# An antibody Fv against glycine cleavage system H protein

The most distinctive residue of the bacterial glycine cleavage system H protein is a lysine at the tip of a hairpin, which in the cell carries the lipoyl cofactor. The surface around this lysine was the target for an antibody Fv. All structures and outcomes here were computed rather than measured, with each effect judged by comparing predicted interfaces.

Target: MSITEKILCSKSHEFLLDNGDNTFTIGLTDYAVEQLGDIVFLELPEVDTEYKKGETFATIESVKAASEIYMPISGKIIEINEEAVDSPEILNEDSYEKGWLVKIEATGDAANEQNDLLEYEDYKEELE

Starting Fv: VH: QVQLQQWGAGLLKPSETLSLTCAVYGGSLRGYTSSWIRQPPGKGLEWIGEISSSGWTNYNPSLKSRVTMSVDTSKNQFSLKVSSVTAADTAVYFCARHFVLAPYMDVWGKGTTVTVSS VL: QSVLTQPPSASGTPGQRVSISCSGSSSNIGAHAVWWYQQLPGTAPKLLIFLNKKRPSGVPDRFSGSKSGTSASLAISGLRSEDEADYYCAALEAGDLHAVFGTGTKVTVL

Numbering runs sequentially along each chain, not by an antibody scheme. Binder residues are marked heavy or light.

In the starting model, heavy F99, V100 and L101 of CDR-H3 covered a patch formed by target H13, A32, Q35, L36 and A65, while heavy S54 and W56 met target E126. Light A33 and L51 lay against target E68, light H32 rested on target Y70, and light K54 formed a salt bridge with target E61. Each candidate added one substitution to the incumbent, the best design up to that point.

## 1. Light chain, L to R at position 51

Substituting R for light L51 greatly reduced predicted binding. The leucine, in CDR-L2, had lain against target A66 and E68, but the arginine candidate could not be placed reliably, leaving no contacts to interpret. Although acidic residues were nearby, a bulky charged group may have been hard to accommodate against this strand. The starting design remained the incumbent.

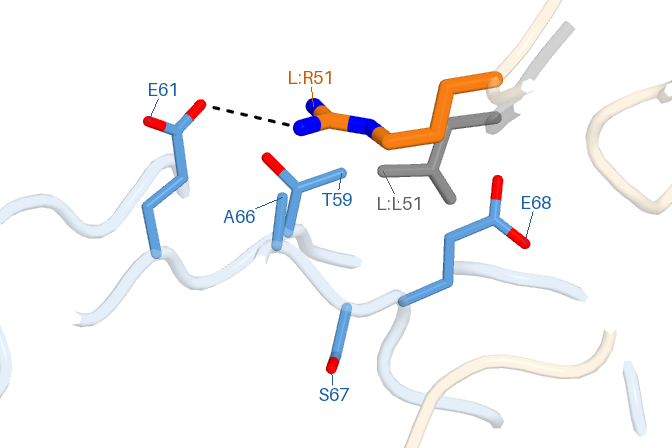
Light L to R at position 51, with the old side chain gray, the new one orange, and target T59, E61, A66, S67 and E68 blue. In every panel, a dashed line is a polar contact in that particular model; the text goes by what most predictions agree on, which may be fewer bonds.

## 2. Light chain, G to P at position 95

With P in place of light G95, the candidate ranked far higher and became the incumbent. The glycine had made no lasting contact, and the proline only grazed target K53 and G54, too little to explain the gain. Because proline restricts the backbone where glycine frees it, the substitution plausibly held CDR-L3 in a shape suited to the target.

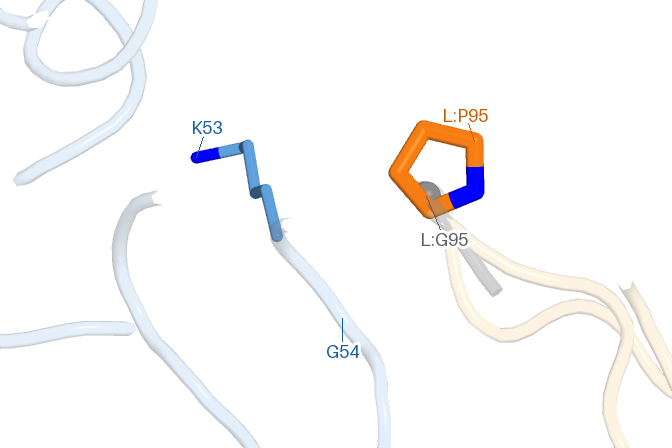
Light G to P at position 95 near target K53 and G54, with the old binder superimposed on the new pose.

## 3. Light chain, L to S at position 97

The candidate carrying S for light L97 underperformed badly in silico and was dropped. In the incumbent, this CDR-L3 leucine rested on target G54 and Y70. Serine kept no stable contact, and a new one between heavy S54 and target E128 did not compensate. The short polar side chain probably left the tyrosine ring without a useful nonpolar partner.

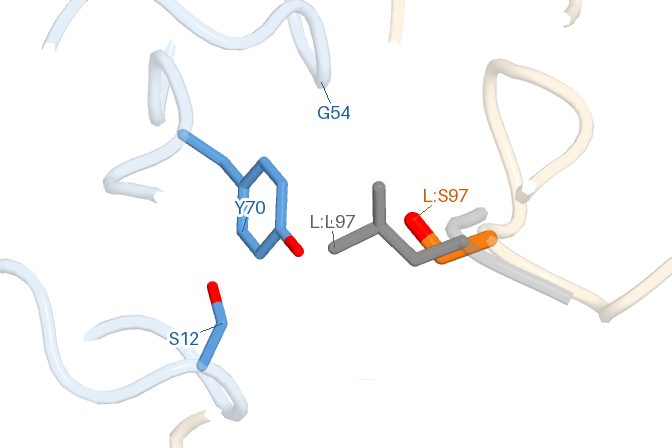
Light L to S at position 97, with target S12, G54 and Y70.

## 4. Light chain, A to R at position 31

Predicted affinity decreased sharply when light A31 became R, so alanine stayed. This CDR-L1 residue had touched target E55 and hydrogen-bonded through its backbone to target T56. Arginine kept those interactions and added a hydrogen bond to the backbone of target K53, but brought its positive charge close to target K52. Repulsion may have outweighed the added bond, and heavy W56 also lost its hydrogen bond to target E126.

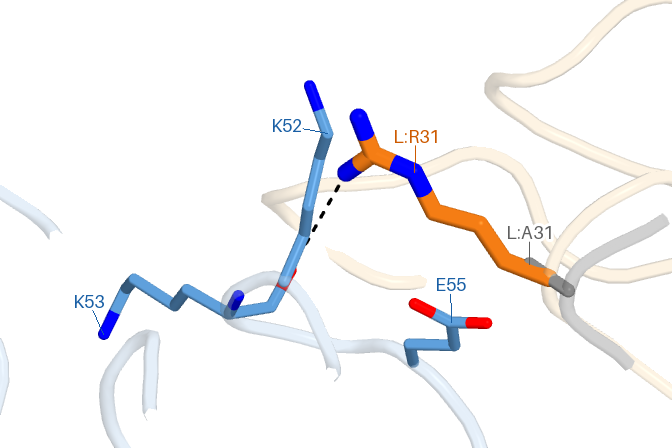
Light A to R at position 31, beside target K52, K53 and E55.

## 5. Light chain, L to W at position 97

Replacing light L97 with W gave a candidate that ranked far below the incumbent. Tryptophan preserved the contacts with target G54 and Y70 and extended to target S12. Elsewhere, heavy S54 gained contact with target E128, while light H32 parted from target E55. These shifts did not clearly account for so large a loss, though the indole may have been too bulky for the light-chain loops to settle as before.

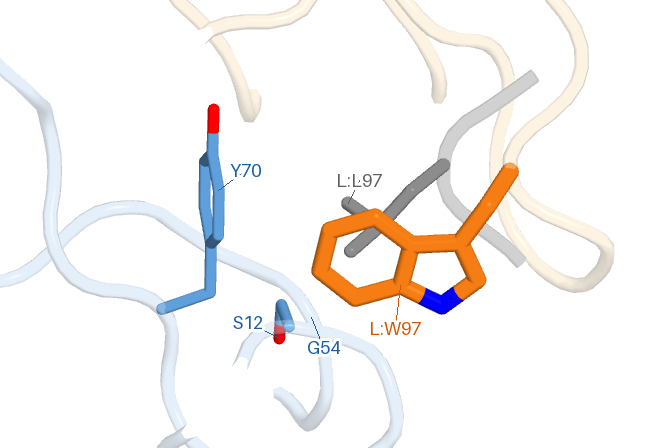
Light L to W at position 97, shown with target S12, G54 and Y70.

## 6. Light chain, L to M at position 51

Substituting M for light L51 improved predicted binding, and the change was carried forward with light P95. Methionine retained leucine's contacts with target A66 and E68 and also reached target T59 and S67, while light A94 came against target G54. An unbranched, flexible side chain probably followed the strand surface more closely while remaining nonpolar, as arginine had not.

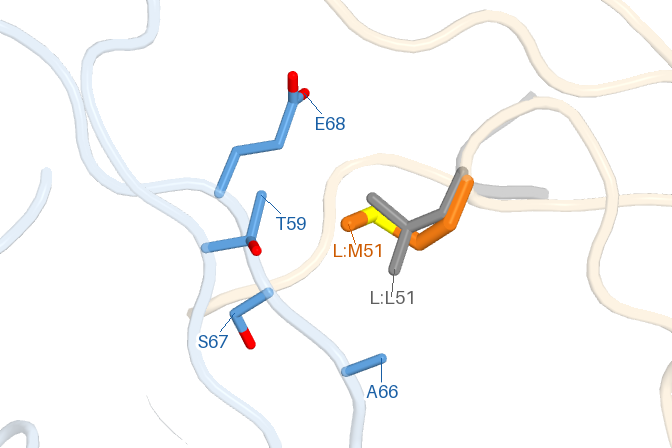
Light L to M at position 51, with target T59, A66, S67 and E68.

## 7. Light chain, H to N at position 32

The candidate with N for light H32 outperformed the incumbent in silico and replaced it. Histidine, in CDR-L1, had hydrogen-bonded to the backbone of target G54 and touched target E55 and Y70. Asparagine gave up the E55 contact, kept the others, and added hydrogen bonds to the backbone and side chain of target T56. Its compact amide appeared well matched to this polar edge, even though light A31 lost its bond to that threonine's side chain and light M51 lost contact with target E68.

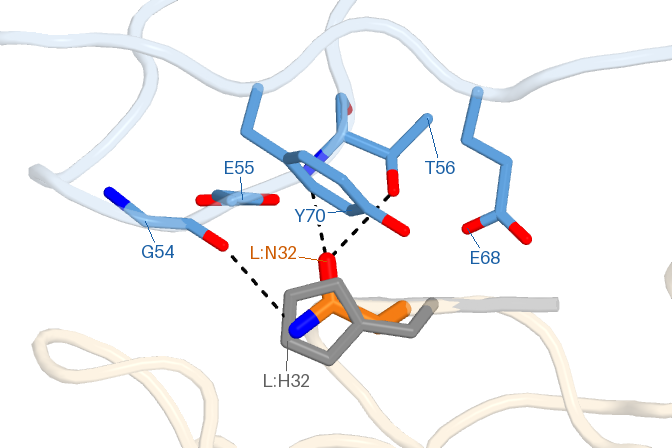
Light H to N at position 32, among target G54, E55, T56, E68 and Y70.

## 8. Heavy chain, L to Y at position 101

With Y replacing heavy L101, the Fv was predicted to bind worse, and the incumbent stood. Leucine had nestled among target H13, A32 and L36, its backbone bonded to target S67. Tyrosine kept that bond but exchanged target L36 for Y31 and Q35. Heavy V100 lost contact with target Q35, as did heavy W56 with target E126, suggesting that the ring found room at the expense of other residues.

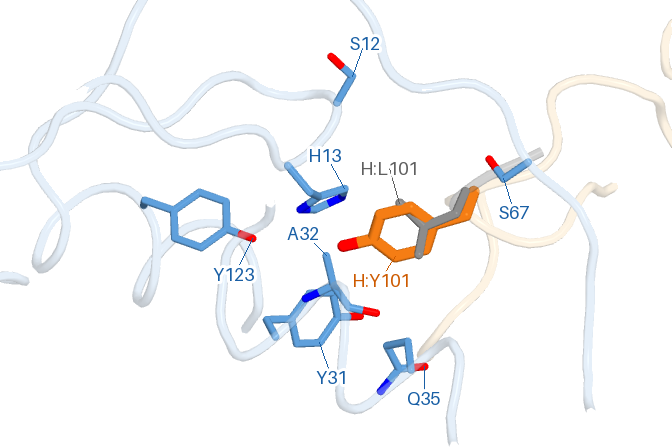
Heavy L to Y at position 101, with target residues including H13, Y31, A32, Q35 and S67.

## 9. Heavy chain, F to I at position 99

Changing heavy F99 to I lowered the ranking, and phenylalanine was retained. Its ring had spanned target Q35, L36, K64 and A65, linking the helix to the hairpin lysine. Isoleucine only brushed the last two and apparently lacked the reach to bridge the gap. Gains between heavy S54 and target L127, and between heavy W56 and target E126, did not make up the difference.

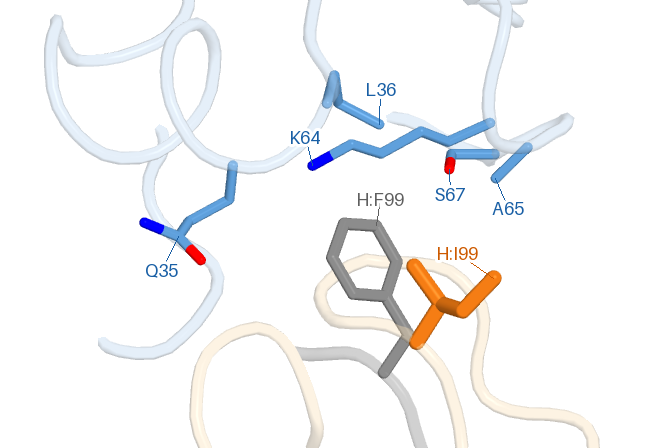
Heavy F to I at position 99, with target Q35, L36, K64, A65 and S67.

## 10. Light chain, L to D at position 97

Predicted binding fell steeply with D at light position 97, and the candidate was set aside. No dependable pose emerged, so its contacts were unknown. Placing a carboxylate where leucine had covered target G54 and Y70 would be expected to sacrifice nonpolar contact and incur a desolvation cost. Together with serine and tryptophan, it pointed to a preference for a medium-sized hydrophobic side chain.

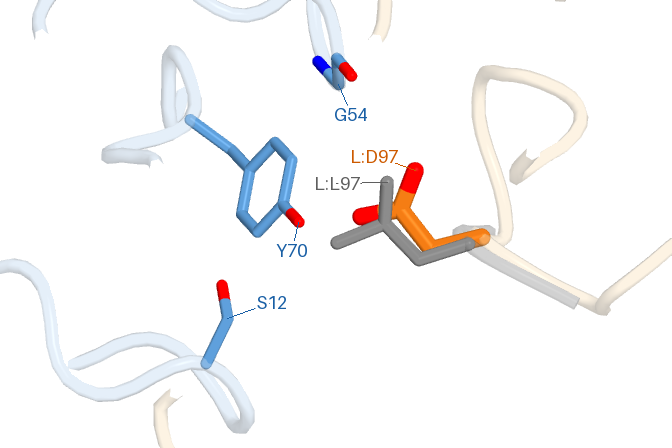
Light L to D at position 97, with the variant superimposed on the earlier design's pose beside target S12, G54 and Y70.

## 11. Heavy chain, L to F at position 101

The candidate bearing F for heavy L101 underperformed in silico and was not kept. Phenylalanine held all of leucine's contacts and added target Y31 and Q35. However, heavy F99 and V100 both lost target Q35, and heavy S54 no longer rested against target E126. As with tyrosine, an aromatic ring seemed to crowd its CDR-H3 neighbours away from their partner on the helix.

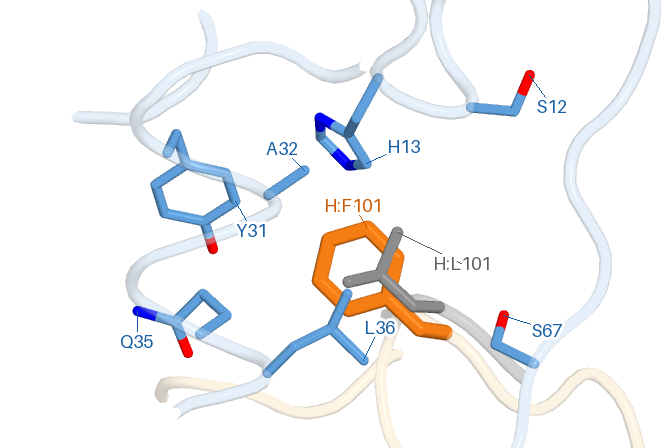
Heavy L to F at position 101, with target residues including H13, Y31, A32, Q35 and L36.

## 12. Heavy chain, R to Y at position 30

Substituting Y for heavy R30 left predicted binding essentially unchanged, and the incumbent was retained. The CDR-H1 arginine had touched target E128 and hydrogen-bonded to its backbone, whereas tyrosine leaned on target Y31. Either the interactions were of similar worth or this position contributed little.

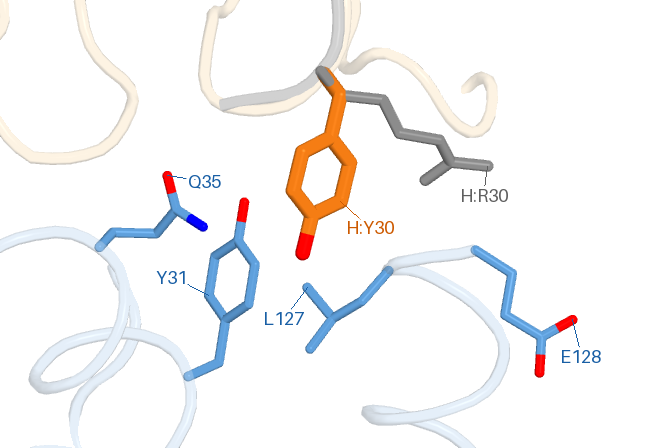
Heavy R to Y at position 30, with target Y31, Q35, L127 and E128.

## 13. Heavy chain, F to L at position 99

Predicted affinity decreased when heavy F99 became L, so the substitution was discarded. Like isoleucine, leucine lost target Q35 and L36 and made only glancing contact with target K64 and A65. Heavy S54 also lost its packing against target E126. Hydrophobicity alone appeared insufficient here without the length and broad face of the ring.

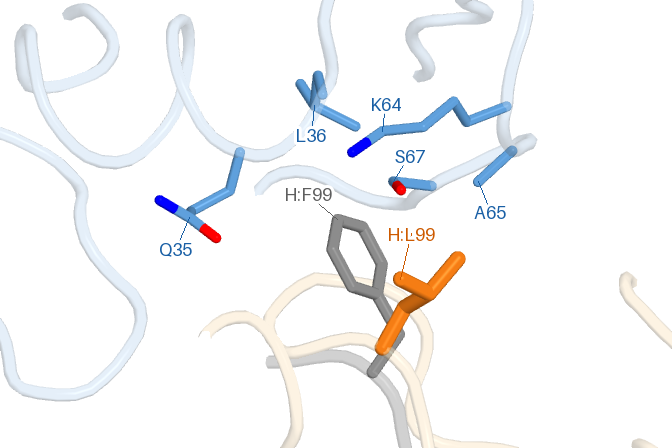
Heavy F to L at position 99, beside target Q35, L36, K64, A65 and S67.

## 14. Light chain, A to T at position 31

The candidate with T for light A31 ranked lower and did not displace the incumbent. Threonine still touched target E55, but alanine's backbone-to-backbone hydrogen bond with target T56 gave way to bonds involving side chains. Heavy S54 gained contact with target L127. Since arginine had also fared worse while keeping the backbone bond, a preference for a small side chain was the simplest shared explanation.

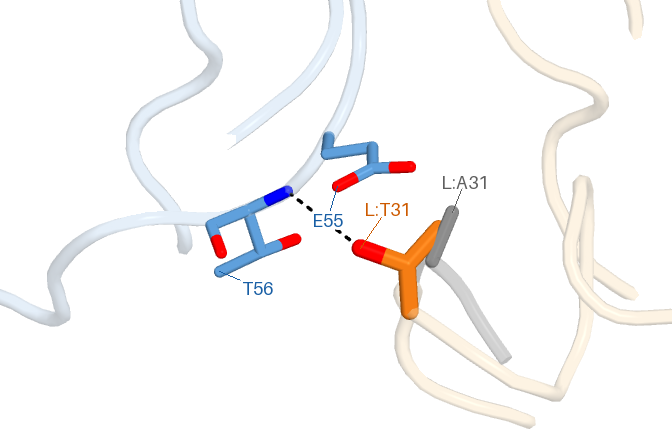
Light A to T at position 31, with target E55 and T56.

## The resulting design

The best design overall was candidate 7, which ranked far higher than the start. It carried three light-chain substitutions: G to P at position 95, L to M at position 51, and H to N at position 32.

Final Fv: VH: QVQLQQWGAGLLKPSETLSLTCAVYGGSLRGYTSSWIRQPPGKGLEWIGEISSSGWTNYNPSLKSRVTMSVDTSKNQFSLKVSSVTAADTAVYFCARHFVLAPYMDVWGKGTTVTVSS VL: QSVLTQPPSASGTPGQRVSISCSGSSSNIGANAVWWYQQLPGTAPKLLIFMNKKRPSGVPDRFSGSKSGTSASLAISGLRSEDEADYYCAALEAPDLHAVFGTGTKVTVL

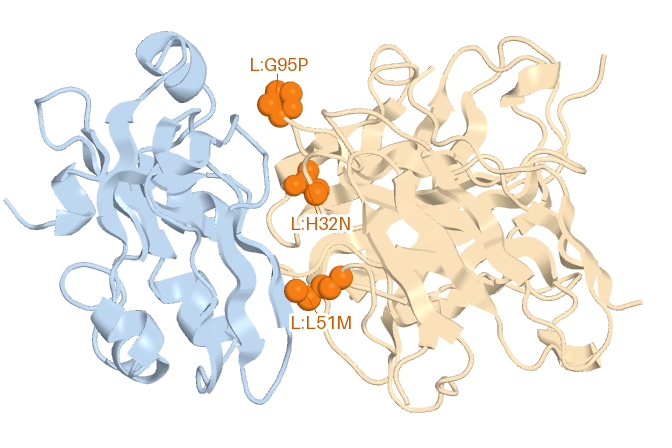
The whole final complex, with the target pale blue, the binder pale orange, and side chains that differ from the start as orange spheres.

## What the target asked of a binder

On the heavy chain, the predictions favored an aromatic ring at position 99, bridging target Q35 and L36 to K64 and A65, and leucine at position 101, against target H13, A32 and L36. Heavy position 30 tolerated either arginine or tyrosine.

On the light chain, they favored a small residue at position 31 and a compact amide at 32, both hydrogen-bonded to target T56. They also preferred a flexible nonpolar side chain at 51, proline at 95, and leucine at 97 against target G54 and Y70. The salt bridge from light K54 to target E61 persisted, but its worth was untested.

The predictions most strongly disfavored arginine at light 31 or 51 and small polar, acidic or very bulky residues at light 97. They also disfavored branched aliphatic residues at heavy 99 and aromatic ones at heavy 101, where added contacts came at the expense of neighbouring ones.